Side-chain swaps in an antibody Fv against D-alanine--poly(phosphoribitol) ligase subunit 2

The target was D-alanine--poly(phosphoribitol) ligase subunit 2 from Lachnospiraceae bacterium.

Target sequence: MKKMKQVHLEDITRLLKEIQPLGNYEKDTPLYESGYVDSLTIFGRVLPELEKTYGIKVEPPELIPENFETPAAILKYLECKLS

Starting Fv, numbered sequentially along each chain: VH: QVQLQESGAELVRPGASVKLSCKASGYTSTSYTMNWVKQRPGQGLEWIGNIRPSSGKTNYNQKFKDKATLTVDKSSNTAYIQLSSPTSEDSAVYYCTRSFLGIQYWGQGTTLTVSA VL: DIQLTQSPALMSASPGEKVTMTCSASSSVKEVYWYQQKPRSSPKPWIYLQSNLYSGVPARFSGSGSGTSYSLTISSMEAEDAATYYCQQLSRTSSTFGGGTKLELK

The predicted pose of the binder on its target:
Amino acid sequence: MKKMKQVHLEDITRLLKEIQPLGNYEKDTPLYESGYVDSLTIFGRVLPELEKTYGIKVEPPELIPENFETPAAILKYLECKLS
Amino acid sequence: QVQLQESGAELVRPGASVKLSCKASGYTSTSYTMNWVKQRPGQGLEWIGNIRPSSGKTNYNQKFKDKATLTVDKSSNTAYIQLSSPTSEDSAVYYCTRSFLGIQYWGQGTTLTVSA
Amino acid sequence: DIQLTQSPALMSASPGEKVTMTCSASSSVKEVYWYQQKPRSSPKPWIYLQSNLYSGVPARFSGSGSGTSYSLTISSMEAEDAATYYCQQLSRTSSTFGGGTKLELK
Repeated sequence: MKKMKQVHLEDITRLLKEIQPLGNYEKDTPLYESGYVDSLTIFGRVLPELEKTYGIKVEPPELIPENFETPAAILKYLECKLS
Repeated sequence: QVQLQESGAELVRPGASVKLSCKASGYTSTSYTMNWVKQRPGQGLEWIGNIRPSSGKTNYNQKFKDKATLTVDKSSNTAYIQLSSPTSEDSAVYYCTRSFLGIQYWGQGTTLTVSA
Repeated sequence: DIQLTQSPALMSASPGEKVTMTCSASSSVKEVYWYQQKPRSSPKPWIYLQSNLYSGVPARFSGSGSGTSYSLTISSMEAEDAATYYCQQLSRTSSTFGGGTKLELK
């Protein structure tokens, strides 16, 4: 399976804005606690789009705050998955 | 990983104030809402309320609003439940719980016994 | 307040039988969770966000539902599945548990 070679914070915030346009997303915006997205949106839309876009599989043990609570966390997680 | 460590078992006399604690660890974010749940012996689960650590804002089940007071200490990432004027009806296991992206984290529970 | 009614309160099943239990909400809810609890043990997270199994939960379990109607199904009963199952609705400002369904091995 081919992986995308490079991911930037802007790619992630743009994806989030496409999914929930009413939100404001910066590197440390807490995605769930800010109220912009709920758990169903993160689990049902954000994660599948990340998997599709980057050719990865998010495994259940990886669903932890360190990996997904902010755009910066998602960036770091993707960098690890793609390396 | 994420852990919710609750305080140890308590035995109190009726009317003696009691304060139970729940310390969160295993990740850096302290902003997630903490919930408290009660279960009496042989009974079901009851939601008591929750507290948002960043603001101290609370929401209570109406049944518990005059019984329970929820507080947090942000510096130690510890949440507390204080029970006023305990009676035998307050004898139960008390759980703290937290949700992240739909994943539920539960403390091990604290047994409170209010002696007759 | 949102009320959750679990049905039946008590049921029995023989090994291999299909088991279905329900959780009905008094008004529409978005996040429903299921817990398995055995005697002298804490509740164990079992299903999250209506239909997703926690790690280690056997594939014979499933959850479904939306709006006011939710269910937990065991495709083929095993002895270890005897337990009480609770449903929970959760929002940022409130939560409710159902009264539980006690599942016994026949």

All structures were computed models of target and binder together, and the binding outcomes were predicted from them rather than measured.

Candidate 1. Light K30→N changed a CDR-L1 lysine that only grazed target L40. For this swap, predicted binding to the target was steady, and the starting design remained the running best. Asparagine grazed the same leucine, while a few contacts shifted elsewhere. The position probably contributed too little for the loss of length and charge to matter.

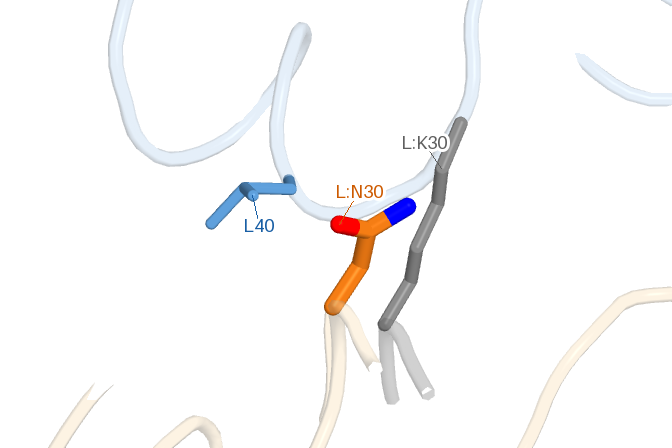
Light K30→N beside target L40, with the old side chain in gray, the new one in orange and target residues in blue. Throughout, dashed lines are the polar contacts of just the one model drawn; the description keeps to bonds found in a majority of the models.

Candidate 2. Heavy G102→V replaced a CDR-H3 glycine whose backbone hydrogen-bonded to target S39. Bearing this swap, the binder was predicted to bind more strongly, and it became the running best. Valine lost the hydrogen bond and merely brushed S39, but neighboring heavy F100 and L101 both gained contact with target Y32. The branched residue may have helped by restricting the loop's shape, since it added little contact of its own.

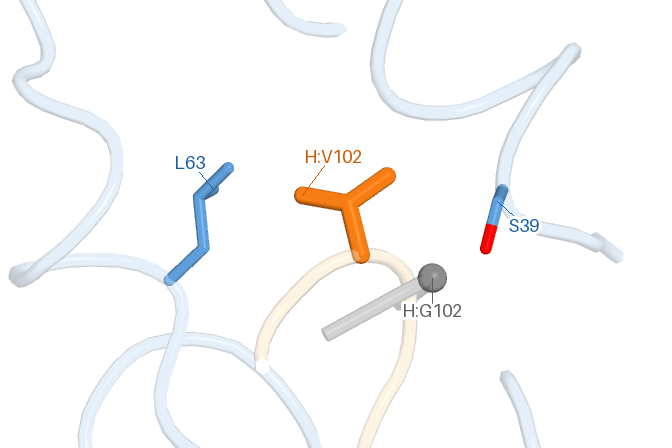
Heavy G102→V with target S39 and L63.

Candidate 3. Light L49→F enlarged a CDR-L2 leucine that lay against target S39, L40 and F43. The sequence containing it was predicted to bind more loosely and was set aside. Phenylalanine touched the same residues, so the contacts did not explain the loss. A rigid ring may have fitted this helical surface less comfortably than leucine.

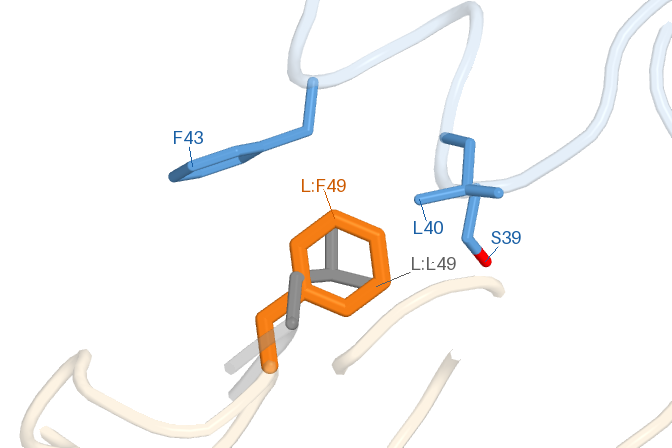
Light L49→F with target S39, L40 and F43.

Candidate 4. Heavy L101→F altered a CDR-H3 leucine that rested on target Y32, S39 and I42. For this swap, predicted binding was higher, and the phenylalanine was carried forward. Its ring kept target Y32 and I42 and extended to V37 and D38, while its backbone hydrogen-bonded to S39. The broad aromatic face probably covered this junction of loop and helix more completely.

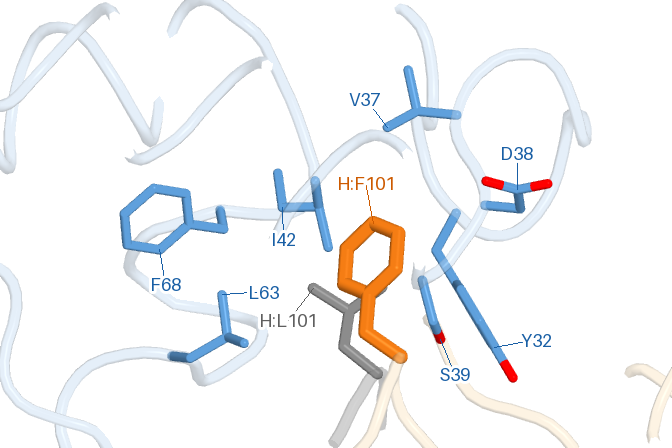
Heavy L101→F among target Y32, V37, D38, S39 and I42.

Candidate 5. Heavy S29→Q lengthened a CDR-H1 serine that hydrogen-bonded to target E69. With glutamine there, the binder bound with about the same computed strength, and the running best stood. The hydrogen bond gave way to a marginal contact with E69, which suggested that this particular bond was worth little or was offset by small packing changes elsewhere.

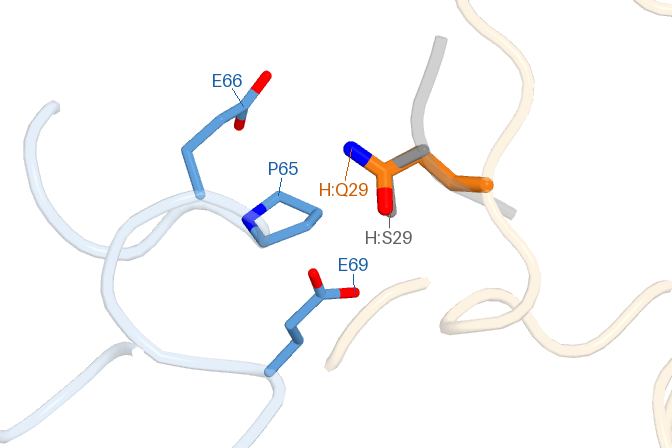
Heavy S29→Q near target P65, E66 and E69.

Candidate 6. Heavy F101→R put a charged side chain in place of the ring that contacted target Y32, V37, D38 and I42. The sequence containing arginine was predicted to bind far more loosely, and phenylalanine stayed. The complex could not be modeled reliably, so no new contacts could be assigned. One plausible cause was the cost of pulling a charge out of water onto a largely nonpolar patch, even with target D38 nearby.

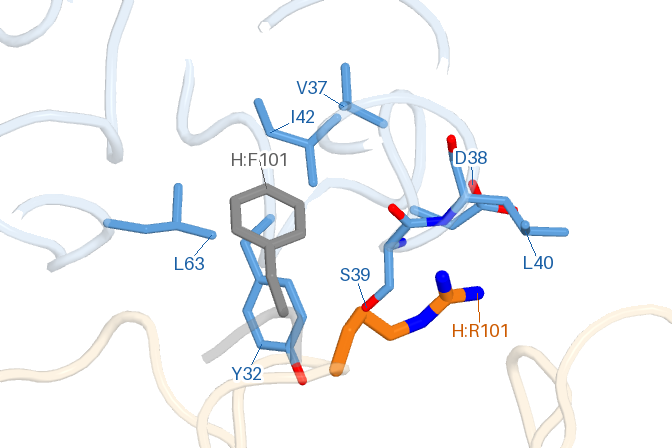
Heavy F101→R, laid onto the earlier design's pose, with target Y32, V37, D38, S39 and I42.

Candidate 7. Light L49→Q introduced an amide where leucine met target S39, L40 and F43. For this swap, modeled binding was lower, and leucine was retained. Glutamine hydrogen-bonded to the backbone of target S39 and still lay against F43, but no longer against L40. Taken with the phenylalanine result at this position, this suggested that a medium-sized aliphatic group suited the surface better than either a ring or an added polar bond.

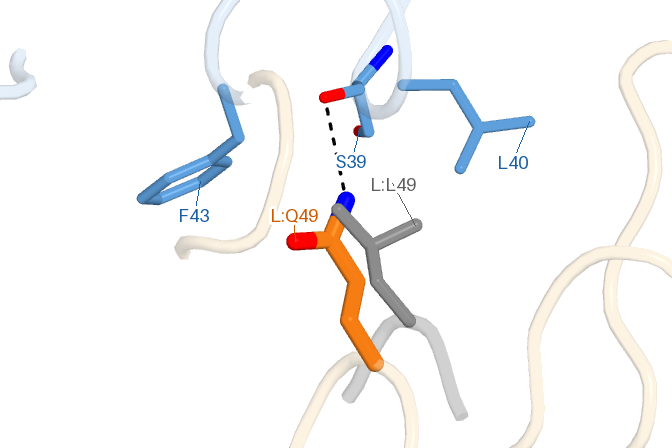
Light L49→Q with target S39, L40 and F43.

Candidate 8. Heavy F101→Q exchanged the ring spanning target Y32, V37, D38 and I42 for a neutral polar side chain. Bearing glutamine, the binder was expected to bind much less strongly, and the swap was dropped. The new residue touched target Y32, S39 and I42 and hydrogen-bonded to both the backbone and the side chain of S39, but gave up V37 and D38. Those bonds apparently could not replace the aromatic packing.

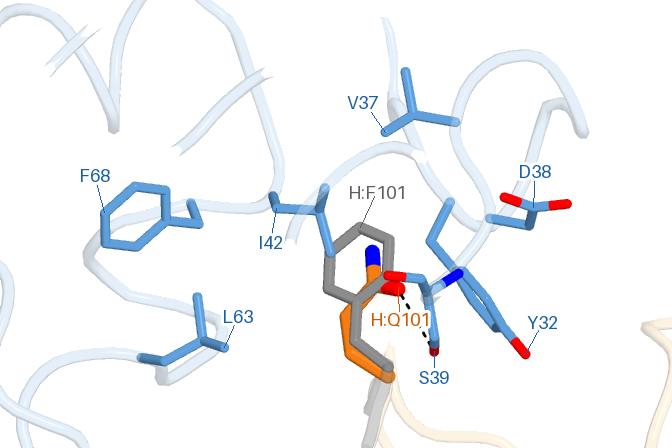
Heavy F101→Q among target Y32, V37, D38, S39 and I42.

Candidate 9. Heavy R52→V shortened a CDR-H2 arginine that leaned on target E33, its salt-bridge partner in the starting design. The sequence containing valine bound with essentially unchanged predicted tightness, and the running best kept arginine. Valine still touched target E33, and the light chain picked up backbone hydrogen bonds to target E33 and S39. A positive charge at heavy 52 therefore seemed dispensable.

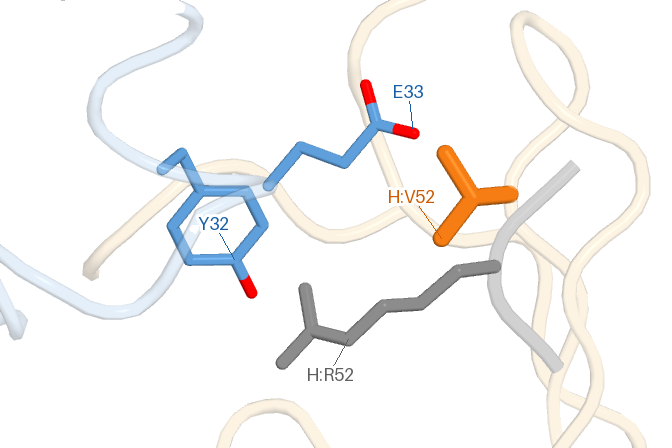
Heavy R52→V beside target Y32 and E33.

Candidate 10. Heavy S54→K/light K30→M changed both a CDR-H2 serine that hydrogen-bonded to target E33 and the CDR-L1 lysine, which now rested on target L40. For the pair, predicted binding held steady, and neither swap was kept. Heavy K54 lay along target E33 and bonded to it through its own backbone, without forming a salt bridge, while light M30 preserved the contact with target L40. Each site kept its partner, which may explain the result, although opposing effects could also have canceled.

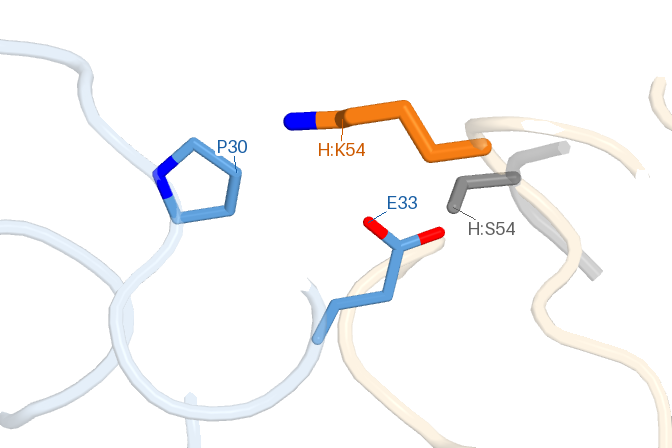
Heavy S54→K near target P30 and E33.

Candidate 11. Heavy S99→I/light R92→L replaced a CDR-H3 serine that scarcely reached target Y32 and a CDR-L3 arginine that touched target G35 and hydrogen-bonded to its backbone. Bearing both swaps, the binder was predicted to bind more strongly and became the running best. Heavy I99 still only skimmed target Y32, whereas light L92 settled against it. Light E31 also gained packing and a hydrogen bond to the backbone at target S39. Added nonpolar cover for the tyrosine was a plausible reason, but neither swap was tried alone, so the gain belonged to the pair.

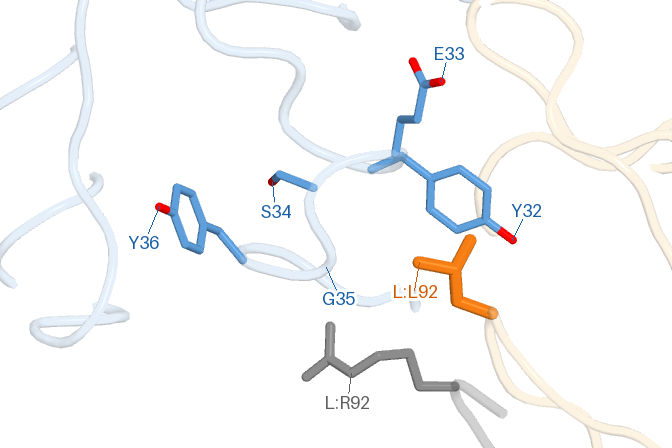
Light R92→L with target Y32, E33, S34, G35 and Y36.

Candidate 12. Heavy F101→G removed the side chain that by now contacted target Y32, V37, D38, I42 and L63. The sequence containing glycine was computed to bind far more loosely and was discarded. At this position only the backbone hydrogen bond to target S39 survived, and adjacent heavy F100 lost target L63 and I64. The ring probably both filled the site and helped to position its neighbor.

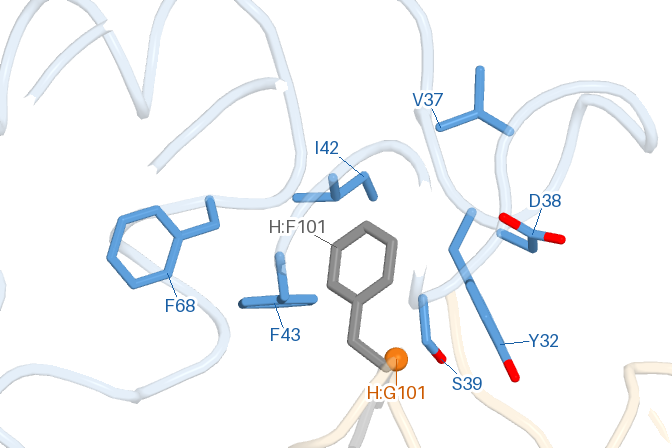
Heavy F101→G among target Y32, V37, D38, S39 and I42.

Candidate 13. Heavy F101→L restored the original leucine in place of the ring that reached from target Y32 and V37 to L63. For this reversal, predicted binding was much lower, and the running best was unchanged. Leucine kept target Y32, D38 and I42 and the backbone bond to S39, but missed V37 and L63. Nonpolar character alone seemed insufficient without the ring's reach. The loss was more pronounced than the gain in candidate 4, perhaps because the surrounding residues had since changed.

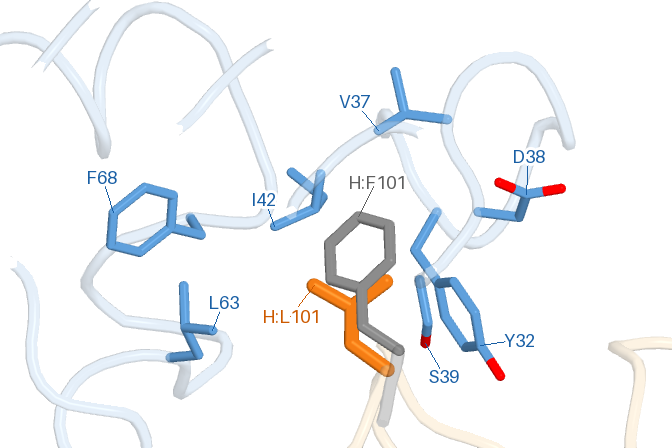
Heavy F101→L among target Y32, V37, D38, I42 and L63.

Candidate 14. Heavy F101→S set a small hydroxyl-bearing residue where the ring covered target Y32, V37, D38, I42 and L63. With serine, the binder was predicted to bind far less strongly, and phenylalanine was again retained. Serine touched target Y32 and S39 and hydrogen-bonded to the latter, but reached none of the rest. As with glutamine, a polar bond appeared to be a poor exchange for broad packing.

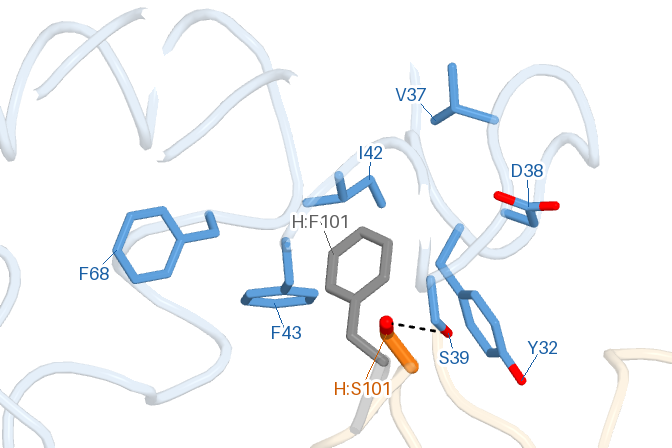
Heavy F101→S among target Y32, V37, D38, S39 and I42.

Candidate 15. Heavy F100→L changed the adjacent CDR-H3 phenylalanine, which nestled against target Y32, L63, I64, P65, F68 and E69. The sequence containing this swap bound far more loosely in the prediction and was not carried forward. Leucine held only target P65, and heavy F101 lost target V37 and D38. The two rings probably worked as a unit, each helping to seat the other.

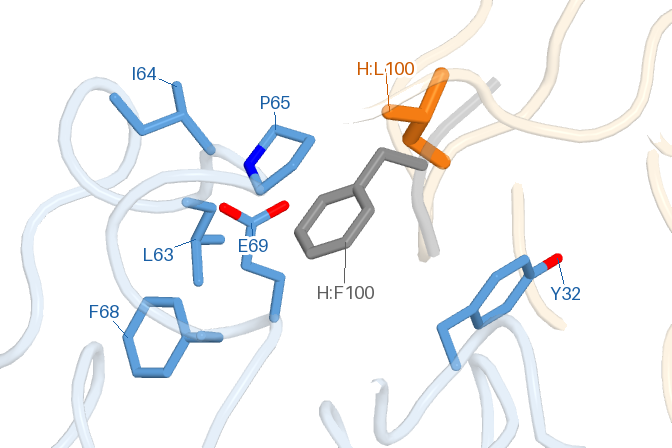
Heavy F100→L with target Y32, L63, I64, P65, F68 and E69.

Candidate 16. Heavy V102→I added a carbon to the valine that just brushed target S39 and L63. For this swap, predicted binding was higher, and the candidate became the running best. Isoleucine packed against target L63, while heavy F101 gained packing with target S39 and light L92 with target E33. It likely preserved valine's restraint on the loop while reaching a nonpolar surface that valine had only approached.

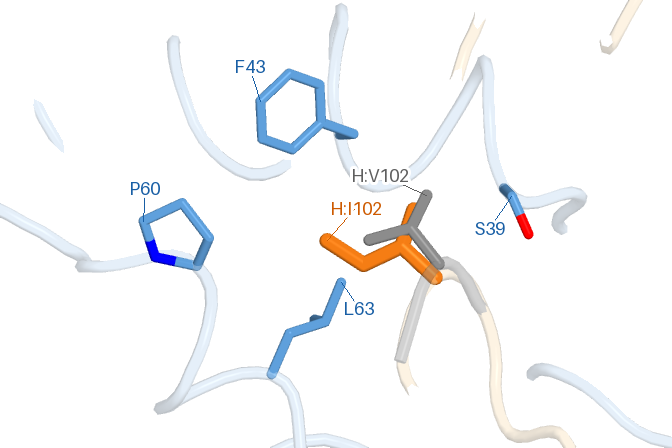
Heavy V102→I with target S39, F43, P60 and L63.

Candidate 16 was the best design overall. It carried heavy S99→I/L101→F/G102→V followed by V102→I, together with light R92→L. It was predicted to bind far more strongly than the starting design, and its interface was modeled with confidence.

Final sequence: VH: QVQLQESGAELVRPGASVKLSCKASGYTSTSYTMNWVKQRPGQGLEWIGNIRPSSGKTNYNQKFKDKATLTVDKSSNTAYIQLSSPTSEDSAVYYCTRIFFIIQYWGQGTTLTVSA VL: DIQLTQSPALMSASPGEKVTMTCSASSSVKEVYWYQQKPRSSPKPWIYLQSNLYSGVPARFSGSGSGTSYSLTISSMEAEDAATYYCQQLSLTSSTFGGGTKLELK

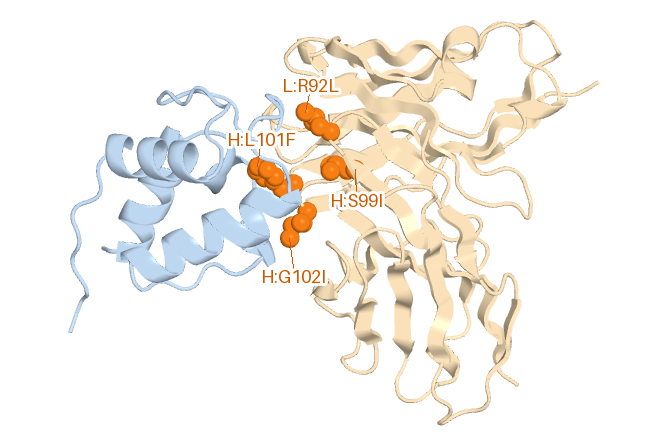
The whole final complex, with the target in pale blue, the binder in pale orange and the side chains that differ from the start as orange spheres.

The predictions favored, above all, a pair of phenylalanines in CDR-H3. Heavy F100 covered target Y32 and much of the stretch from L63 to E69, while heavy F101 covered target Y32, V37 to S39, I42 and L63. Even leucine was a poor substitute at either position. Around this core they favored aliphatic side chains: isoleucine at heavy 102 against target L63, leucine at light 49 against target S39, L40 and F43, and, tested only together, isoleucine at heavy 99 and leucine at light 92 near target Y32.

The polar positions were more tolerant. Swaps at heavy 29, 52 and 54, facing target E69 or E33, and at light 30, facing target L40, left predicted binding about level. What the predictions disfavored was a smaller side chain at heavy 100, a smaller, polar or charged one at heavy 101, and a ring or an amide at light 49. At heavy 101 and light 49, new hydrogen bonds to target S39 did not make up for the loss of well-fitted nonpolar contact.